# Editing a nanobody against a DUF4269 domain-containing protein

The target is a DUF4269 domain-containing protein from Cytophagales.

Target sequence: MIDFLNLAYLRNGSAPQQLAFRELVHLRLMERLARWDPLLVGTVPIGIDVSGSDLDVICEVDDFEEFAQVVERFYGQQPAFCLTHKKIRDRWCIVASFQGEHFPVELFGQAVPTQGQYAYRHMLVEHRLLEELGDAFRQQIVALKKAGYKTEPAFAKVLGLEGDPYEILLSLEK

Starting nanobody, numbered sequentially along the chain: QVQLQESGGGLVQPGGSLRLSCAASGTTVSRVNLGWYRQAPGKERELVASIFRSGATFYAESVEGRFTISRDNVKNTLYLQMNSLKPEDTAMYYCRDYFDDSWGQGTQVTVSS

Predicted structure:
Amino acid sequence: MIDFLNLAYLRNGSAPQQLAFRELVHLRLMERLARWDPLLVGTVPIGIDVSGSDLDVICEVDDFEEFAQVVERFYGQQPAFCLTHKKIRDRWCIVASFQGEHFPVELFGQAVPTQGQYAYRHMLVEHRLLEELGDAFRQQIVALKKAGYKTEPAFAKVLGLEGDPYEILLSLEK
Amino acid sequence: QVQLQESGGGLVQPGGSLRLSCAASGTTVSRVNLGWYRQAPGKERELVASIFRSGATFYAESVEGRFTISRDNVKNTLYLQMNSLKPEDTAMYYCRDYFDDSWGQGTQVTVSS
Repeated sequence: MIDFLNLAYLRNGSAPQQLAFRELVHLRLMERLARWDPLLVGTVPIGIDVSGSDLDVICEVDDFEEFAQVVERFYGQQPAFCLTHKKIRDRWCIVASFQGEHFPVELFGQAVPTQGQYAYRHMLVEHRLLEELGDAFRQQIVALKKAGYKTEPAFAKVLGLEGDPYEILLSLEK
Repeated sequence: QVQLQESGGGLVQPGGSLRLSCAASGTTVSRVNLGWYRQAPGKERELVASIFRSGATFYAESVEGRFTISRDNVKNTLYLQMNSLKPEDTAMYYCRDYFDDSWGQGTQVTVSS
């Protein structure tokens, strides 16, 4: 339904989605990160964001030092700028965060094609479930997120799924 | 070495259309991240549209809905379809390979009544 590979849906979407598009343009994120195959993911694209939700941009990054230098050059002066290397699910990644004009921003780099990263795959499954199961399901997810649940655990809880939420949701891919 | 050659520019009336081409060598357009930029006289080069190897696209707000970036893997060519052209679209248009930071020589687009 929505083509998440083209950001036009943000311009015609909810107020937070329109604001997200303006933030991406203002920060020039898609342009400045263009060599790393950037994709916008997370809750804003699928309309389950809550107060304080981030803009999440994932990137395919092989050379972490080069990525870090570019990100620090462009965004190192932004409020709350932080850049860390860490290991998640046995893979090294680089995470930068800072405060934008309208949103907290998180940049995530990993040596995996962006359409193959968990964040994108999760977003696609979550979007499909929101469309198929309708407004009552969406309201349940948002309520859990407002209560402090992270997104994937919230989906697993409402669906009655057991096990690691981040793995079990991927089993629902079509 | 990546080499990029633009073509398809010209003079067109407002409301008209053009399709720009960027022939690539030394790289494969389906495997790299590419963009179209433009530069009007006295102004800085600005992004028009990007296409990523993932298939994702991004457009400048001023061209969204009017321009379409695409690529042809058989011809190894990047395209910019420009519809509903306006005088403010008048500029030299360049293609760019983001990884190698390579640029073409440019093709002129002039929109004039």

All structures and binding outcomes here are computed predictions, and none comes from an experiment.

## Step 1: Y98F and F99N

In the binder's CDR3, Tyr98 rests against target Ala34 and Arg35, and Phe99 against Arg35. In the presence of Y98F and F99N, predicted binding appears greatly enhanced, and this design becomes the incumbent.

Phe98 keeps the same partners, Asn99 hydrogen-bonds to the Arg35 backbone, and binder Phe52 gains contact with target Met30. The tyrosine hydroxyl seems dispensable, though neither edit can be credited alone.

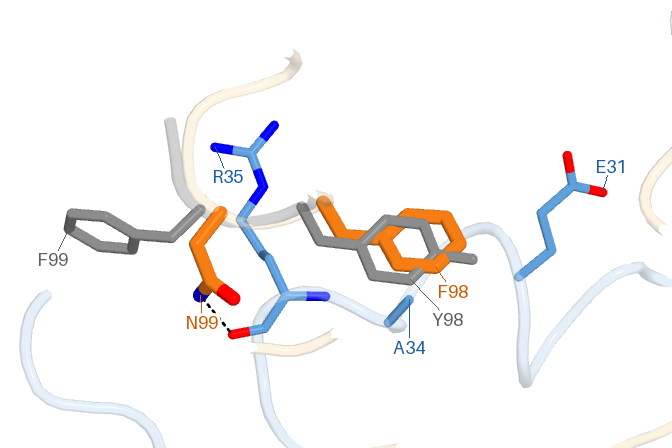
Y98F and F99N beside target Glu31, Ala34 and Arg35, with old side chains gray, new ones orange and target residues blue. Each close-up shows one of several predicted models, with close polar atoms joined by dashes; the text follows the consensus of the predictions, so the two can differ.

## Step 2: G55T and Y59D

In the binder's CDR2, Gly55 grazes target Leu5, while Tyr59 brushes Asn6 and Phe21. After G55T and Y59D, the binder is predicted to lose affinity relative to the incumbent, which stays.

Both new residues remain peripheral, so the contacts do not explain the loss.

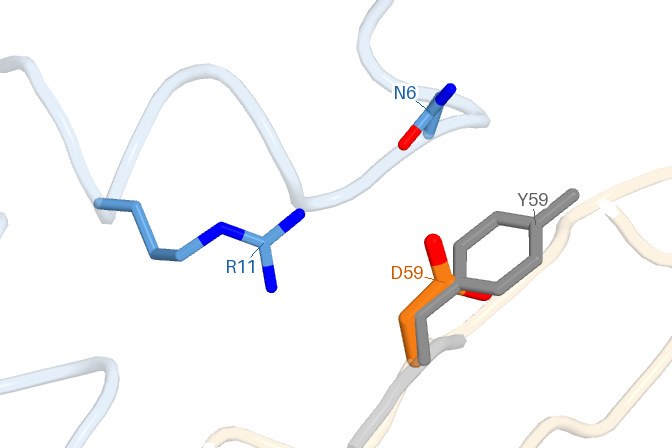
Y59D near target Asn6 and Arg11.

## Step 3: F98L

Binder Phe98 lies against target Ala34 and Arg35. F98L is expected to render the binder far less potent at binding than the incumbent, and is dropped.

The variant cannot be placed reliably on the target. Leucine is also hydrophobic, so the flat aromatic ring may be what suits this target loop.

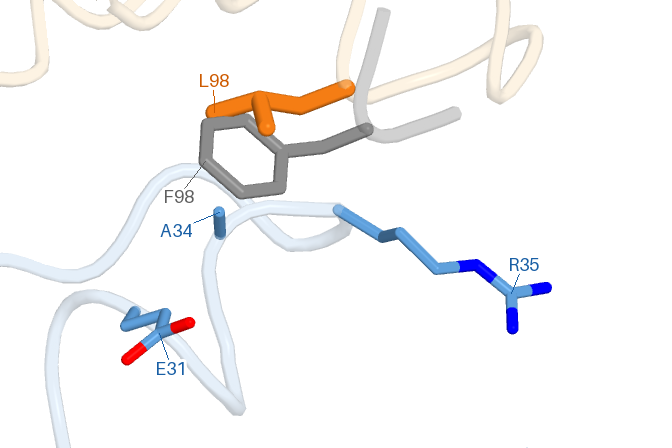
F98L with target Glu31, Ala34 and Arg35.

## Step 4: N33A

Asn33, in the binder's CDR1, touches target Ala34 and hydrogen-bonds to the backbone of Ala34 and Arg35. Modeling suggests that, upon N33A, the binder gains affinity, and the edit is carried forward.

Ala33 still touches Ala34, and binder Arg53 now bonds to the Arg35 backbone. Binder Ser54 and Phe98 lose contact with target Gln115 and Arg35, respectively. Asparagine's hydrogen bonds may not have repaid the cost of stripping water from its amide.

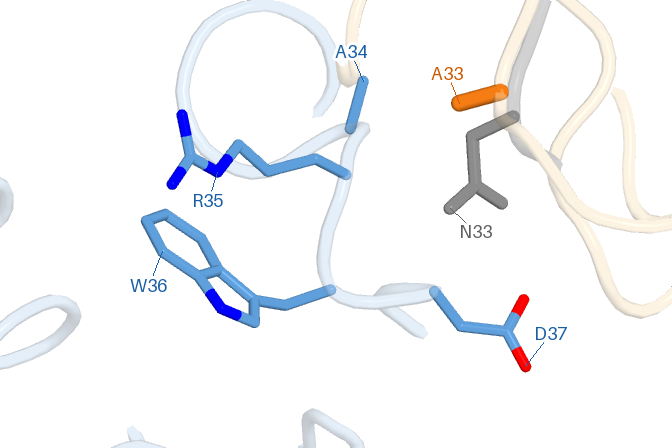
N33A beside target Ala34, Arg35, Trp36 and Asp37.

## Step 5: A33F and F52Y

Binder Ala33 touches target Ala34, and binder Phe52 nestles among Met30, Ala34, Asp37 and Pro38. Once A33F and F52Y are made, the binder is predicted to grip far more loosely than the incumbent. Neither is kept.

No dependable bound structure emerges. Both edits add bulk around target Ala34, so crowding is plausible, but either could be responsible.

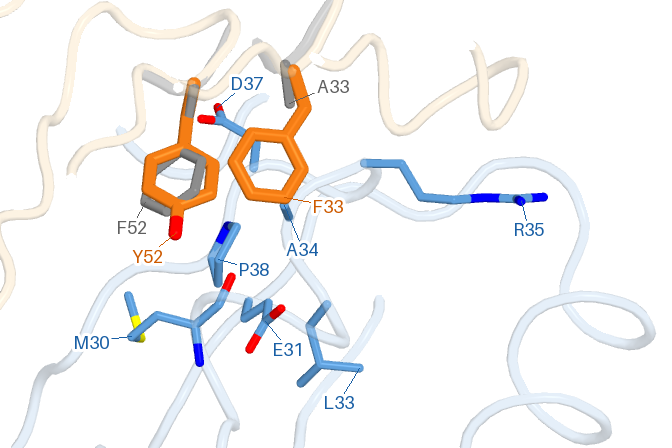
A33F and F52Y laid onto the earlier design's pose, near target Met30, Ala34, Asp37 and Pro38.

## Step 6: S54I

Binder Ser54 hydrogen-bonds to target Asp37 through its backbone and side chain. The S54I variant's predicted binding underperforms the incumbent's, so serine stays.

Ile54 leans on target Asp37, Leu39 and Gln115. Binder Arg53 trades its bond to the Arg35 backbone for a hydrogen bond and salt bridge with Asp37. Covering a carboxylate with a side chain that cannot hydrogen-bond is probably costly.

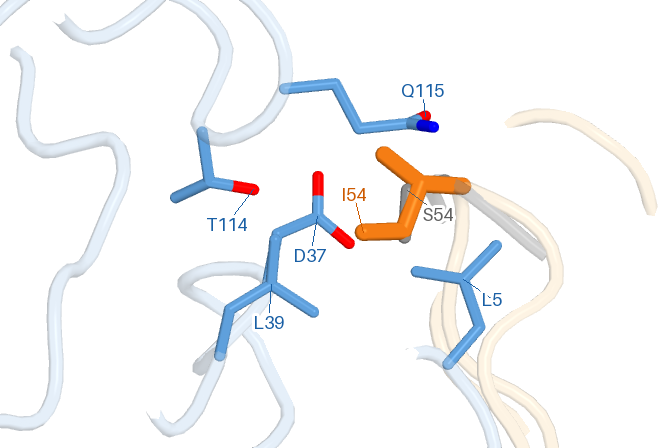
S54I among target Asp37, Leu39 and Gln115.

## Step 7: T57W and F98D

Binder Thr57 hydrogen-bonds backbone to backbone with target Leu5, and binder Phe98 touches Ala34. With T57W and F98D present, computed binding appears greatly diminished, and the incumbent stands.

The binding geometry is uncertain. Losing the ring at 98 echoes step 3, although a bulky tryptophan could also disturb the backbone pairing.

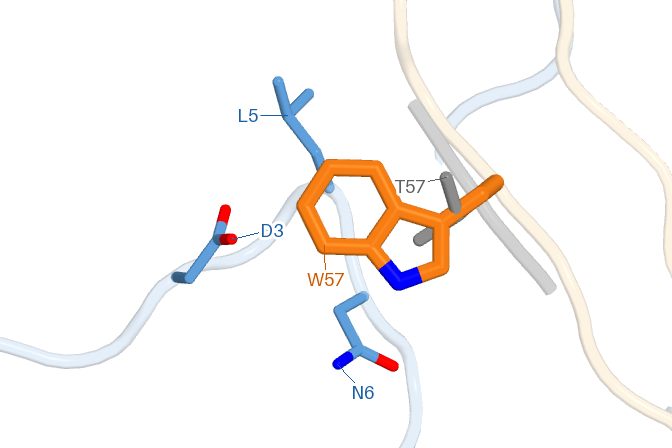
T57W near target Asp3, Leu5 and Asn6.

## Step 8: R53K and S54Y

Binder Arg53 forms a salt bridge with target Glu60, touches Asp37 and bonds to the Arg35 backbone, while binder Ser54 bonds to Asp37. After R53K and S54Y, the binder shows a predicted gain in affinity and becomes the incumbent.

Lys53 keeps only the salt bridge. Tyr54 lies against target Asp37, Glu60 and Pro113 and hydrogen-bonds to Glu60. Together they seem to suit this acidic patch, combining positive charge, a broad ring and a hydrogen-bond donor.

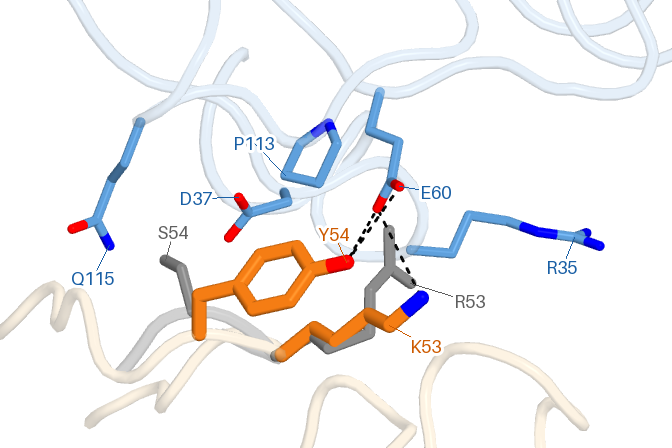
R53K and S54Y with target Asp37, Glu60 and Pro113.

## Step 9: F58L and Y59F

Binder Phe58 sits on target Leu7 and Met30, while binder Tyr59 skims Asn6 and Phe21. F58L and Y59F are expected to leave the binder about as potent at binding as the incumbent, which is retained.

Leu58 keeps these helical partners and adds target Glu31, and Phe59 only grazes Asn6. Position 58 may need hydrophobic bulk more than aromaticity.

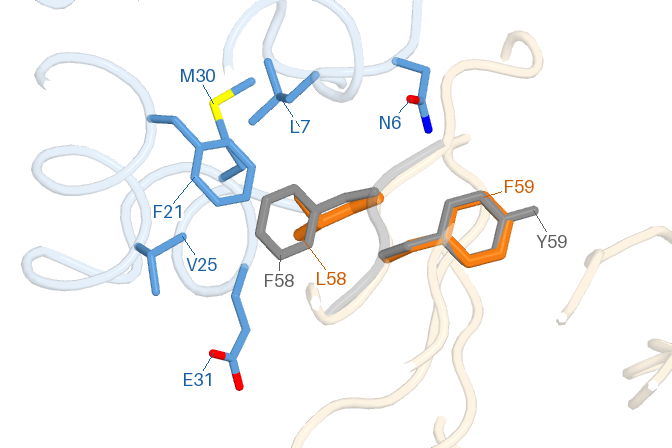
F58L and Y59F near target Asn6, Leu7, Met30 and Glu31.

## Step 10: K53I and A56I

Binder Lys53 pairs with target Glu60, and binder Ala56 touches Leu5. Modeling suggests that, upon K53I and A56I, the binder loses much of its affinity, so both are discarded.

No trustworthy pose results. Isoleucine cannot form the salt bridge, and its branched side chain may also crowd position 56.

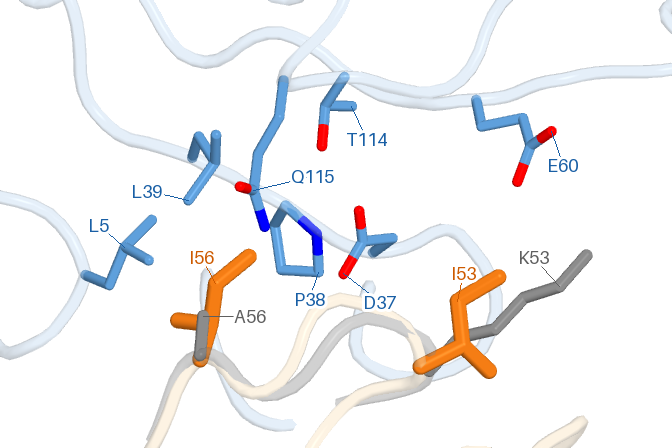
K53I and A56I laid onto the earlier design's pose, near target Leu5, Asp37 and Glu60.

## Step 11: A33N and K53R

These edits restore starting residues where binder Ala33 touches target Ala34 and binder Lys53 pairs with Glu60. Once they are made, the binder is expected to hold the target far more loosely, and the incumbent remains.

Asn33 bonds to target Asp37 and the Ala34 backbone, and Arg53 forms salt bridges with Asp37 and Glu60. However, binder Phe52 leaves target Met30, and binder Tyr54 leaves Glu60. The added polar contacts may displace more valuable ones.

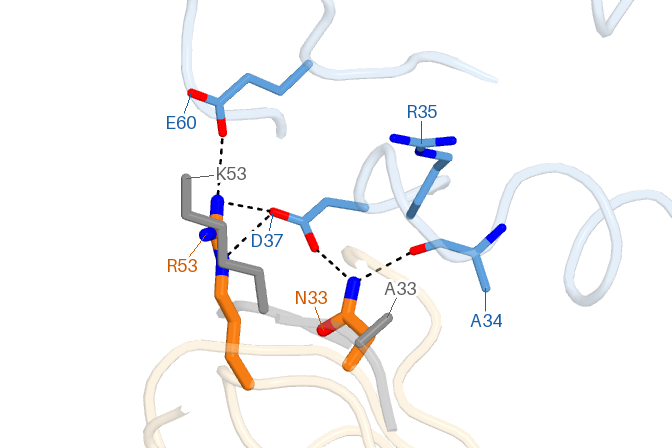
A33N and K53R with target Ala34, Arg35, Asp37 and Glu60.

## Step 12: A56K and F58S

Binder Ala56 meets target Leu5, and binder Phe58 covers Leu7 and Met30. The A56K and F58S variant's modelled binding falls far below the incumbent's, and it is set aside.

Its placement is unreliable. A long charged residue and a small polar one both seem poorly matched to this hydrophobic surface.

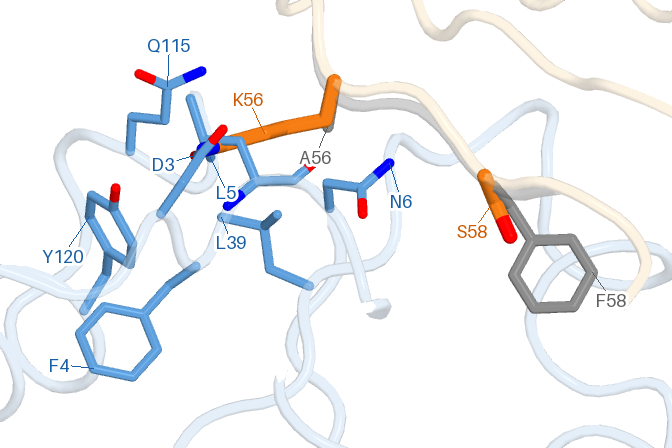
A56K and F58S laid onto the earlier design's pose, near target Phe4, Leu5, Asn6 and Leu39.

## Step 13: A56G and F58Y

Again, binder Ala56 starts against target Leu5, and Phe58 against Leu7 and Met30. In the presence of A56G and F58Y, predicted binding appears essentially unaffected, and the incumbent stays.

Gly56 scarcely reaches Leu5, while Tyr58 preserves the ring's contacts. The alanine methyl may contribute little, unless the edits offset each other.

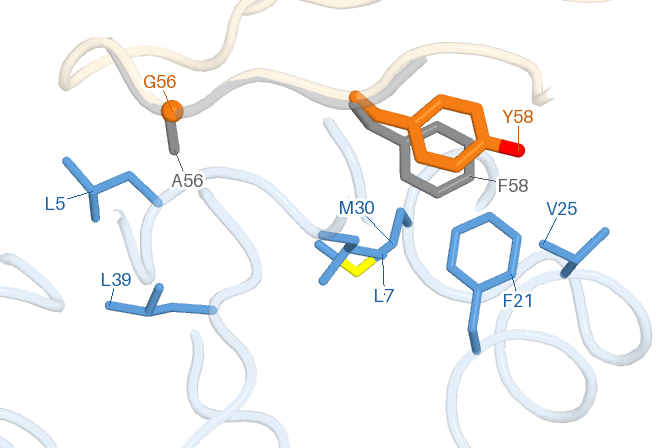
A56G and F58Y beside target Leu5, Leu7 and Met30.

## Step 14: Y54F and A56S

Binder Tyr54 contacts target Asp37, Glu60 and Pro113, hydrogen-bonding to Glu60, and binder Ala56 touches Leu5. After Y54F and A56S, the binder shows a large predicted loss in affinity. Neither edit is kept.

Phe54 retains Pro113 and bonds through its backbone to target Gln115, but loses the acidic residues. Ser56 still touches Leu5, so the missing hydroxyl at 54 is the likelier cause, though it is not tested alone.

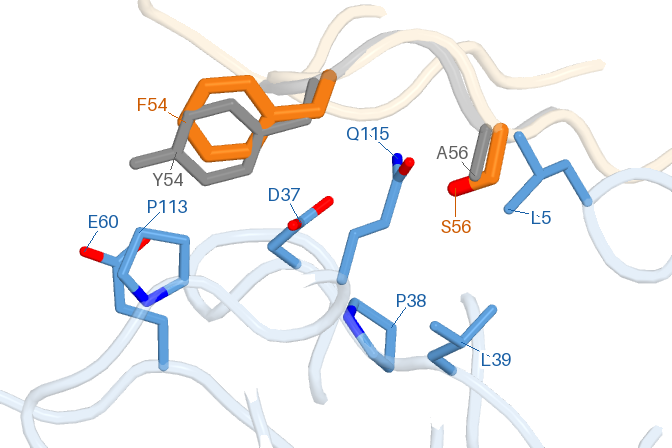
Y54F and A56S with target Leu5, Glu60, Pro113 and Gln115.

## Step 15: Y54L and N99L

Binder Tyr54 engages target Asp37, Glu60 and Pro113, while binder Asn99 now rests against Arg35. Y54L and N99L are predicted to make the binder far less potent at binding, so the incumbent holds.

No reliable complex is obtained. Both edits remove hydrogen-bonding groups beside charged target residues, which may explain the loss.

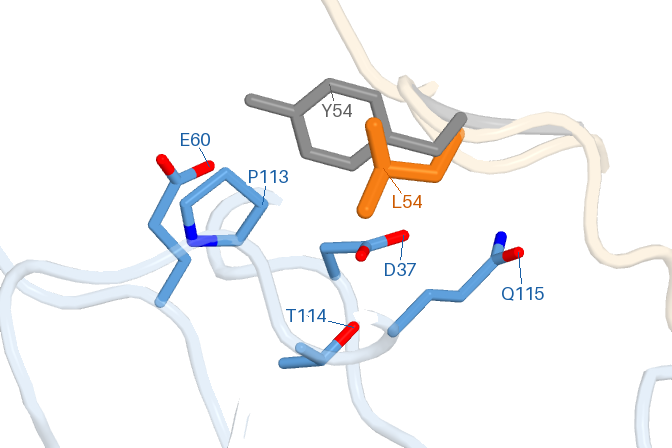
Y54L laid onto the earlier design's pose, near target Asp37, Glu60 and Pro113.

## Step 16: K53N

Binder Lys53 makes the salt bridge to target Glu60. Modeling suggests that, upon K53N, the binder loses affinity, so lysine stays.

Asn53 only brushes target Arg35 and Asp37, and binder Tyr54 no longer presses against Glu60. This single edit suggests that lysine's charge, reach or both matter.

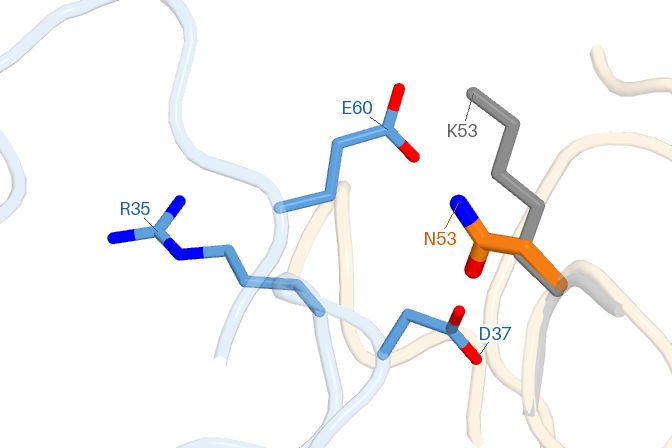
K53N near target Arg35, Asp37 and Glu60.

## The final design

The best design is the incumbent from step 8, carrying N33A, R53K, S54Y, Y98F and F99N. It is predicted to bind far better than the starting nanobody, and its interface is modelled with confidence.

Final sequence: QVQLQESGGGLVQPGGSLRLSCAASGTTVSRVALGWYRQAPGKERELVASIFKYGATFYAESVEGRFTISRDNVKNTLYLQMNSLKPEDTAMYYCRDFNDDSWGQGTQVTVSS

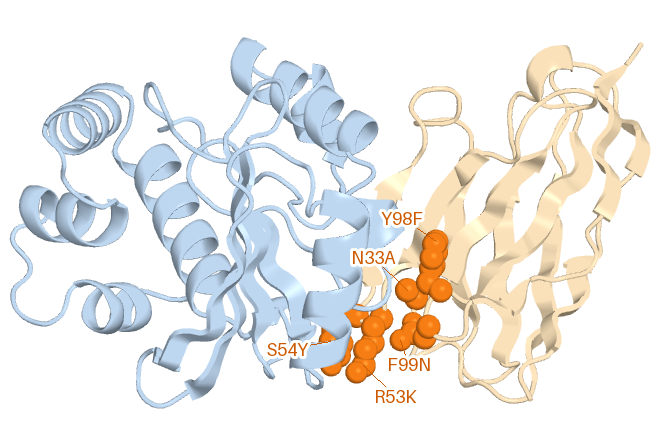
The final complex, with the target pale blue, the binder pale orange and side chains that differ from the start as orange spheres.

## What this target wants from a binder

CDR2 carries much of the interface. Facing target Asp37 and Glu60, the predictions favor lysine at binder position 53 and tyrosine at 54, supplying a salt bridge and a hydrogen-bonding ring. Around target Ala34 and Arg35, they favor a small Ala33, aromatic Phe52 and Phe98, and polar Asn99.

Against target Leu5, Leu7 and Met30, they favor alanine or glycine at 56 and a sizeable hydrophobic side chain at 58, with Thr57 pairing through its backbone. Binder framework residues Tyr37 and Leu47 meet target Glu31, and binder Glu61 and Glu64 meet target Arg11, but their importance is untested.

The predictions disfavor neutral residues at 53, purely hydrophobic ones at 54 and loss of the ring at 98. Evidence from paired edits also cautions against bulk at 33 or 56 and a small polar residue at 58.